Interviewer: Which surface of the target does the binder cover?

Designer: The target is a PIN domain-containing protein from Geminicoccus, and the binder, a nanobody, lies across an early helix, the C-terminal helix and neighbouring loops. All structures and binding effects here are computed from models, not measured.

Interviewer: The target sequence is MIGVDTNILVYAARRADDPRHFRAAAIIEILLTEQRLFLPLQTLAELHHVLRRKAGMAPQELAGRIGTYLELATVEPYRPDDLARAMEAVARHRLSLWDALIWAVCDRMGVPVLLSEDLQDGRTLGRVMFVDPFGDRMVRFLTI

The starting nanobody is EVQLVESGGGLVQAGGSLRLSCVASGIIIEEHLIAWYRQPPGNERDWVATIIGEKLTYADSVKGRFTVSRDNAKNTLYLQMNSLEPEDTATYYCWDYQDDIWGQGTLVTVSS

The predicted pose of the binder on its target:
Amino acid sequence: MIGVDTNILVYAARRADDPRHFRAAAIIEILLTEQRLFLPLQTLAELHHVLRRKAGMAPQELAGRIGTYLELATVEPYRPDDLARAMEAVARHRLSLWDALIWAVCDRMGVPVLLSEDLQDGRTLGRVMFVDPFGDRMVRFLTI
Amino acid sequence: EVQLVESGGGLVQAGGSLRLSCVASGIIIEEHLIAWYRQPPGNERDWVATIIGEKLTYADSVKGRFTVSRDNAKNTLYLQMNSLEPEDTATYYCWDYQDDIWGQGTLVTVSS
């Protein structure tokens, strides 16, 4: 299982506007096809917000895209103790609350890898290693 | 300089077969994640298949009909397309994930 933050889902959805679109889309398609995609539920709510408000995507297209993730990916809501752990991580590790919450859900669920452009590539927090999806180490996680 | 060159496109009748080639230079194709994409007329590029190492993955729409293979000695990737349908009409591209480089594409037209 590989966890993915909201930005990677946004890149995969936004073809013409982002040079990272095709690599993000390839990652998501491979992980979905292999049943290896893990999504904290908040990333889907954030995806809806970003694509609706910032990209102007039609609500029906958004509902279809999110519905596909809900059907095919492993999706997990955060719990109160994930929020408590996330706030502690913010205090100790200079994470945003949203990144820390995504991390906390991944850590609780035993997800060993979290893809994030904004987190330090190769750093491990708890049992979760952060990997830059556009960095040199990413392709090794796709070959297995 | 990394280059990918597709060839083998053409006109084929529905139910027919065609084999596309993607010749790479500037890389060792075996060491890269390479994907086939297709762009139907007036539409966006759609993923078809990916090869990385020994792993092959296919879009549901082509699974069982299309086969990817690689000839490492020729630094070439192939797409064998069988049981072609008019919906398979598109320009077919190969793409190098690591370098973010596309080939120029080869047109496949499937007539009824």

Numbering is sequential along each chain. Where does each part sit?

Designer: The binder's framework meets target R15, F22 and E29. CDR2 covers target I30, T33, E34 and the C-terminal end, which CDR1 also touches. CDR3 rests against target F22, R23, A26 and I27. Each trial mutates the parent sequence, meaning the best binder so far.

Interviewer: Is D100N, in CDR3, a neutral change for predicted binding?

Designer: Yes, neutral. The aspartate only grazes target P19. Asparagine can donate a hydrogen bond and makes one to that proline's backbone, but without a clear benefit. The parent sequence stays.

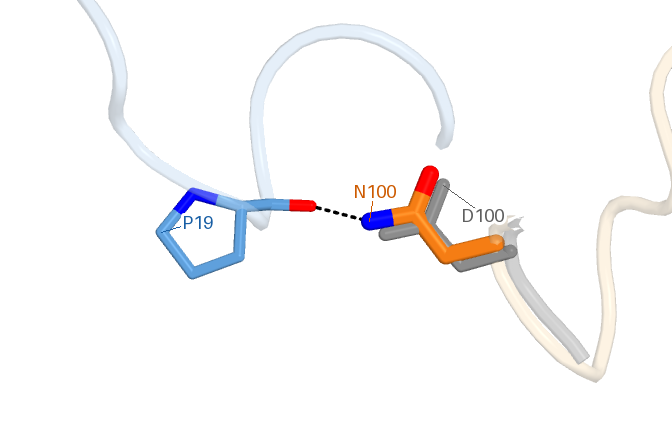
D100N beside target P19, with the old side chain gray, the new one orange and target residues blue. Only one of the repeated predictions is pictured each time, with dashes for its possible hydrogen bonds; only those that persist from model to model count as bonds in the text.

Interviewer: Is the Y97D variant predicted to be a tighter or a looser binder?

Designer: Much looser, and it is dropped. This CDR3 tyrosine lies against target R23 and I27 and hydrogen-bonds to the backbone of P133. With aspartate, no reliable binding position emerges. Removing a large ring and putting a charge beside nonpolar surface probably costs too much, even with an arginine nearby.

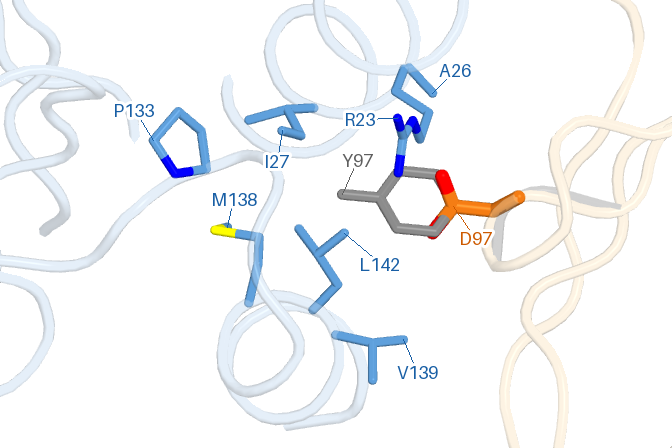
Y97D laid onto the earlier pose, near target R23, I27 and P133.

Interviewer: In deciding what to keep, should we expect T50I/Y97W to bind worse than the parent sequence?

Designer: No, it should bind better, and both mutations carry forward. In CDR2, I50 keeps the threonine's contact with target I30 and adds A26. W97 gives up the bond to target P133 but retains R23 and I27, hydrogen-bonds with the R23 backbone, and reaches M138 and V139. Binder L33 loses its packing against target L142. Greater nonpolar coverage plausibly explains the gain, though this trial cannot divide the credit.

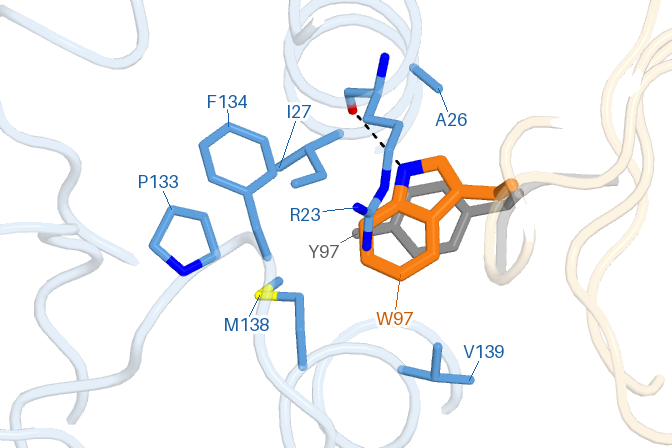
Y97W among target R23, I27, M138 and V139.

Interviewer: Does L33A, in CDR1, leave predicted binding intact?

Designer: No, it impairs binding, so leucine stays. It only brushes target I30 and L142, while alanine brushes V139. Elsewhere, binder I50 and W95 lose target A26 and binder K55 loses packing against target E34, although new contacts appear, including hydrogen bonds from binder Y37 and T57. The leucine may help position its neighbours.

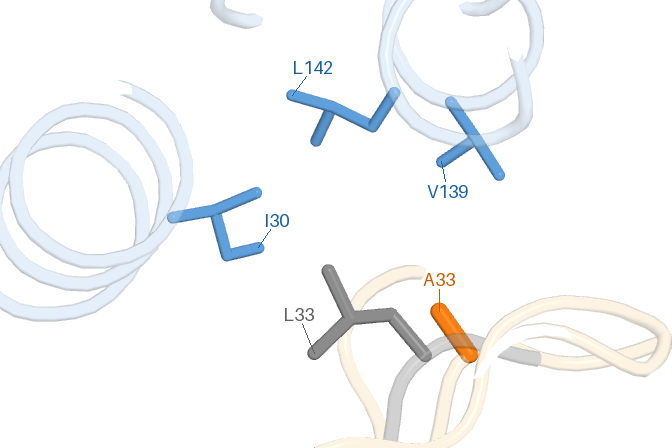
L33A near target I30, V139 and L142.

Interviewer: Is modelled binding worse or better with I50W?

Designer: Neither, it is about the same. Tryptophan adds target E29 to the isoleucine's contacts with A26 and I30, while binder T57 loses its packing on target T33. The ring seems to fit without a net advantage, and I50 remains.

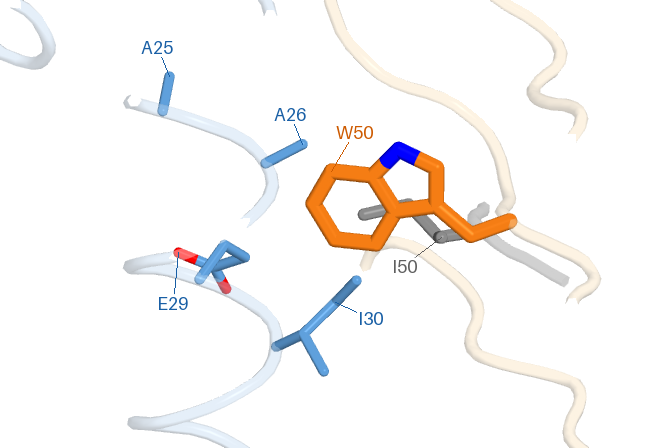
I50W against target A26, E29 and I30.

Interviewer: Does T57L bring about stronger predicted binding?

Designer: Yes, stronger, and it joins the parent sequence. This CDR2 threonine rests on target T33. Leucine keeps that contact and extends to target I30, although binder I50 loses target A26. A longer nonpolar side chain probably covers this part of the helix better.

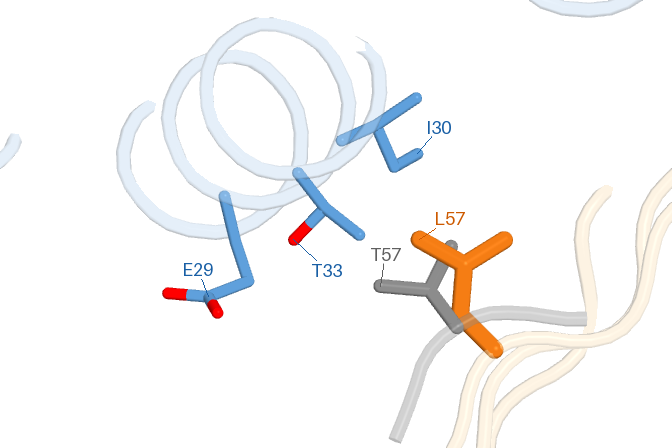
T57L beside target E29, I30 and T33.

Interviewer: Is I34L/I52V/Q98N/D100N neutral as far as predicted binding goes?

Designer: No, it is beneficial, and all four are kept. Binder position 34, in CDR1, has no consistent target contact either way. In CDR2, V52 only skims target V139, L142 and T143, where isoleucine packs. In CDR3, N98 likewise loosens the glutamine's contact with target V139. N100 keeps the aspartate's contact with target R23 and bonds to the P19 backbone, and binder R45 gains a backbone hydrogen bond to target R15. Those bonds may help, but no single mutation can be credited.

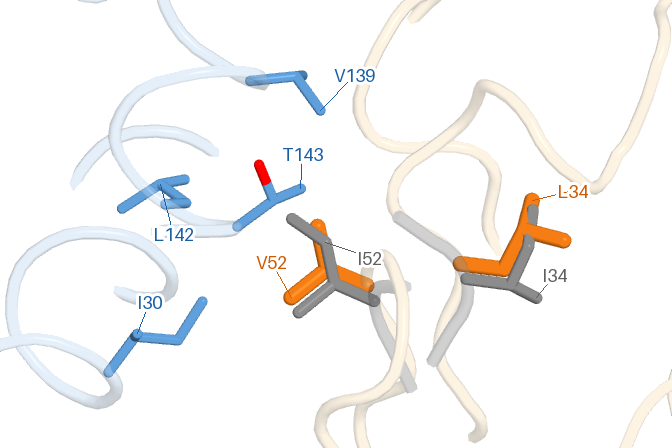
I52V and I34L, with target I30, V139, L142 and T143.

Interviewer: Should the W97Y variant be a tighter or a looser binder?

Designer: Neither, its predicted affinity roughly matches the parent sequence. Tyrosine keeps target R23, I27 and V139, loses M138, and trades the bonding to R23 for a bond to the P133 backbone. Binder L33 also gains packing on target V139. Either ring seems to serve here, and W97 stays.

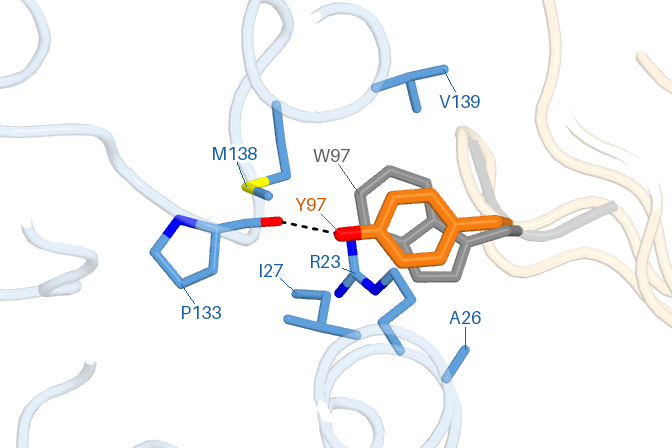
W97Y among target R23, I27, P133, M138 and V139.

Interviewer: Would you expect K55Y to bind worse than the parent sequence?

Designer: Yes, far worse, so lysine stays. From CDR2 it forms a salt bridge with target E34, packs against E34 and T143, and bonds to the backbones of L142 and I144, despite the like charge of R36 nearby. Tyrosine engages only target T143, through packing and a backbone bond. New contacts from binder R45 and V52 do not compensate. Losing touch with target E34 may be part of the cost.

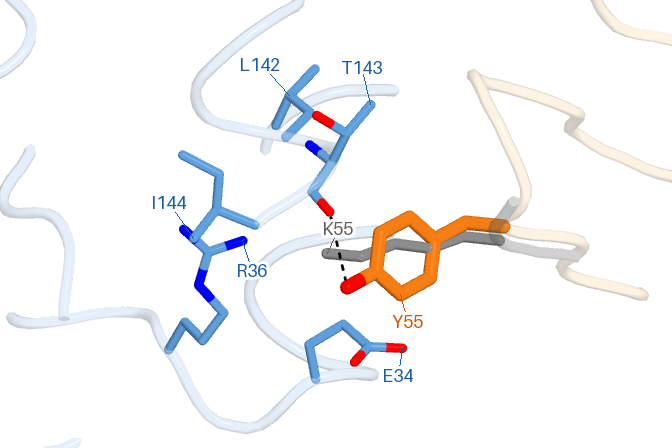
K55Y near target E34, R36, L142, T143 and I144.

Interviewer: Does L57Q/N98A leave modelled binding intact?

Designer: No, it impairs it severely, and both are discarded. In the parent sequence, L57 covers target I30 and T33, while N98 hardly meets target R23 and V139. The variant has no dependable placement. A polar amide may suit the leucine's site poorly, but alanine could also alter CDR3.

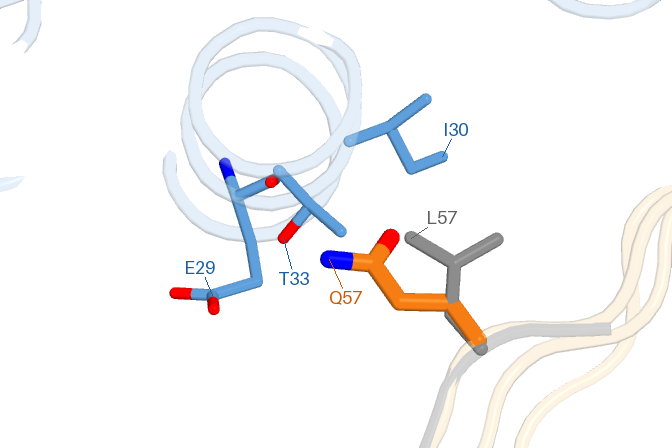
L57Q laid onto the earlier pose, beside target E29, I30 and T33.

Interviewer: Is predicted binding worse or better with K55I/L57T?

Designer: Neither, it is essentially unchanged, and the parent sequence stands. I55 gives up the lysine's salt bridge and backbone bonds but packs against target I30 and E34. T57 loses target I30 and adds a hydrogen bond to T33. Binder L33, I50 and W97 gain packing, while N100 loses its bond to target P19. So the salt bridge is dispensable in this combination, perhaps because isoleucine covers the surface that leucine vacates.

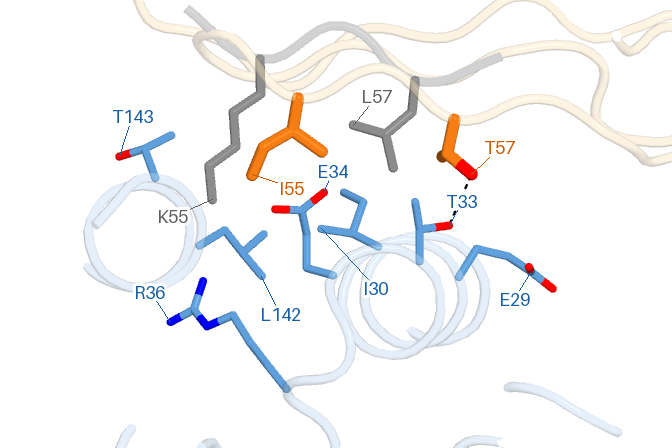
K55I and L57T near target I30, T33 and E34.

Interviewer: Does L33T/G53L/W97Y/N100F give stronger predicted binding?

Designer: No, binding weakens sharply, and none is kept. Without a trustworthy bound arrangement, the new contacts are unknown. W97Y alone is tolerated, which points toward the other mutations or their combination. They shorten binder L33, add bulk at CDR2's G53 beside target T143, and remove the amide that bonds to target P19.

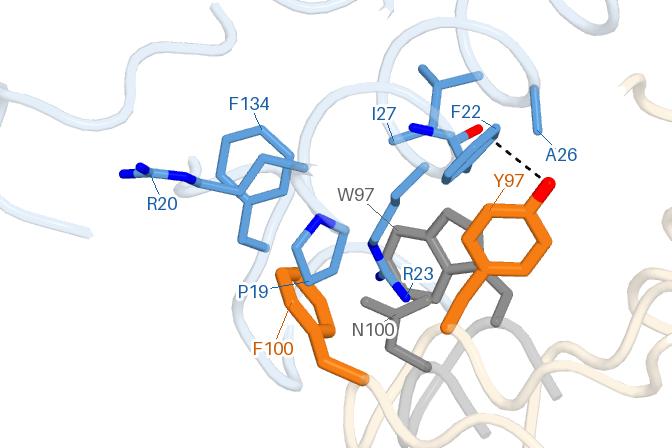
W97Y and N100F, with target P19, F22, R23 and I27.

Interviewer: Is I50T/G53K/L57R/N100G a neutral change in the predictions?

Designer: No, it is highly detrimental and is rejected. The nanobody adopts a different pose. Binder T50 and R57 leave the target I30 patch for L72, with R57 bonding to the backbones of target E71 and L72. Binder K53 grazes target T33, and G100 grazes target E61 and R65. Replacing both nonpolar residues over target I30 may undermine the original placement, though the mutations are not separated.

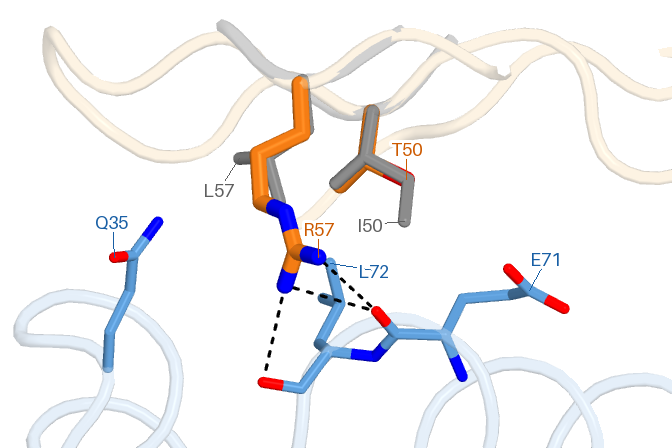
L57R and I50T near target Q35, E71 and L72, with the old binder laid onto the new pose.

Interviewer: Is the N100D variant modelled as a tighter or a looser binder?

Designer: Neither, it is about level, so N100 remains. Aspartate still rests against target R23 but loses the bond to P19, while binder W97 gains contact with target P133. As in the opening trial, that hydrogen bond appears to matter little.

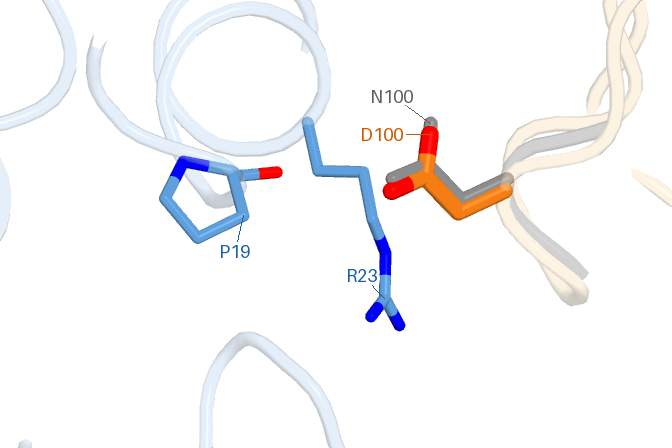
N100D beside target P19 and R23.

Interviewer: Should we expect V52K/W97E to bind worse than the parent sequence?

Designer: Yes, much worse, and it is set aside. No convincing complex emerges. V52 lies lightly against target I30, V139, L142 and T143, and W97 covers target R23, I27, M138 and V139. Both mutations put charge against largely nonpolar surface. The result echoes Y97D, although the lysine may contribute too.

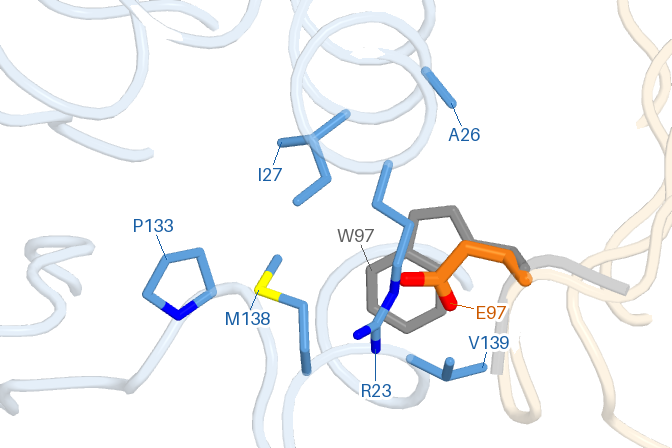
W97E laid onto the earlier pose, among target R23, I27, M138 and V139.

Interviewer: Does L33F/L57Y/N98L/N100T leave predicted binding intact?

Designer: No, it damages it badly, so the parent sequence stays. Rings replace both leucines near target I30, and both CDR3 asparagines near target R23 change. Crowding is conceivable, but the variant's position is too uncertain for contacts to explain the loss.

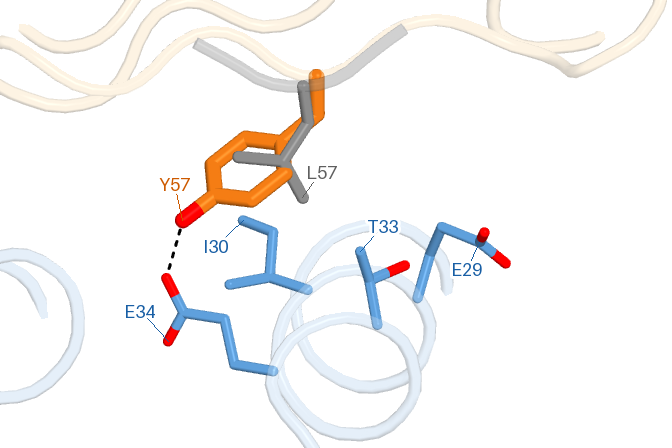
L57Y near target E29, I30, T33 and E34.

Interviewer: Is binding expected to be worse or better with L33A/K55R/L57G/N98R?

Designer: Far worse, with no credible pose, and nothing carries forward. L33A is already unfavourable alone, and glycine removes the side chain covering target I30 and T33. R55 preserves the positive charge near target E34, while R98 adds one near target R23. Lost packing is a plausible cause, but individual effects are unresolved.

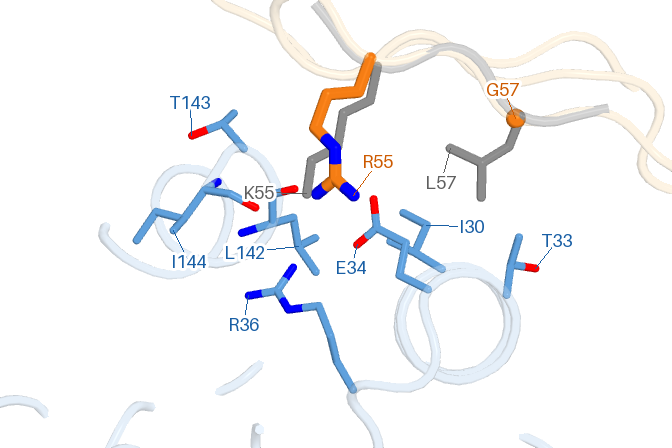
K55R and L57G laid onto the earlier pose, near target I30, T33, E34 and R36.

Interviewer: Does I50L/G53R produce stronger predicted binding?

Designer: No, binding weakens, and neither is kept. L50 still packs against target I30, and R53 packs against target T143, which glycine hardly touches. The contacts do not explain the decline.

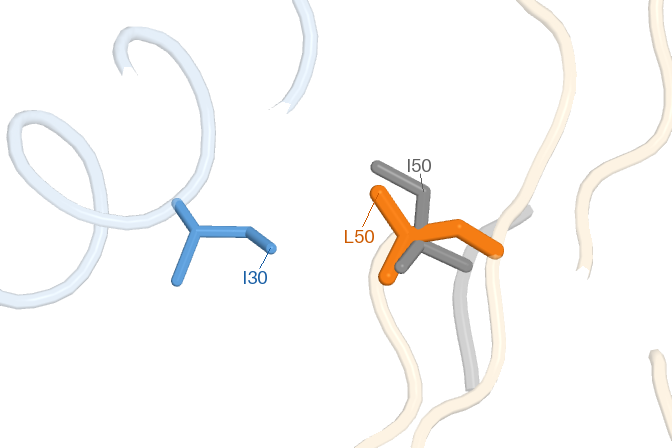
I50L beside target I30.

Interviewer: Which design comes out best overall?

Designer: The one carrying I34L/T50I/I52V/T57L/Y97W/Q98N/D100N. It is predicted to bind far better than the start, with a confidently modelled interface.

Its sequence is EVQLVESGGGLVQAGGSLRLSCVASGIIIEEHLLAWYRQPPGNERDWVAIIVGEKLLYADSVKGRFTVSRDNAKNTLYLQMNSLEPEDTATYYCWDWNDNIWGQGTLVTVSS

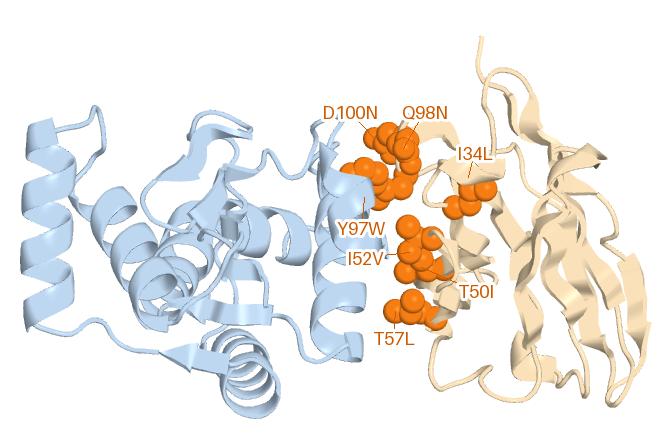
The final complex, with the target pale blue, the binder pale orange and side chains that differ from the start as orange spheres.

Interviewer: What does this target want from a binder?

Designer: The predictions favor nonpolar coverage of its early helix. Binder position 97 wants an aromatic ring against target R23, I27 and V139, either tryptophan or tyrosine. Binder I50 and L57 cover target I30 and T33, with tryptophan tolerated at 50. Binder K55 pairs with target E34 and the C-terminal backbone, though isoleucine serves when combined with T57. Binder L33 is worth keeping despite its light contact, and position 100 accepts asparagine or aspartate.

Around these, binder Y37, W95 and W102 pack against target F22, W47 meets target E29, and E44 and R45 engage target R15, although no trial mutates them.

The predictions argue against an acid at binder position 97, tyrosine at 55 and alanine at 33. Replacing binder G53, or putting glutamine, arginine, tyrosine or glycine at 57, also warrants caution, though that evidence comes only from combined mutations.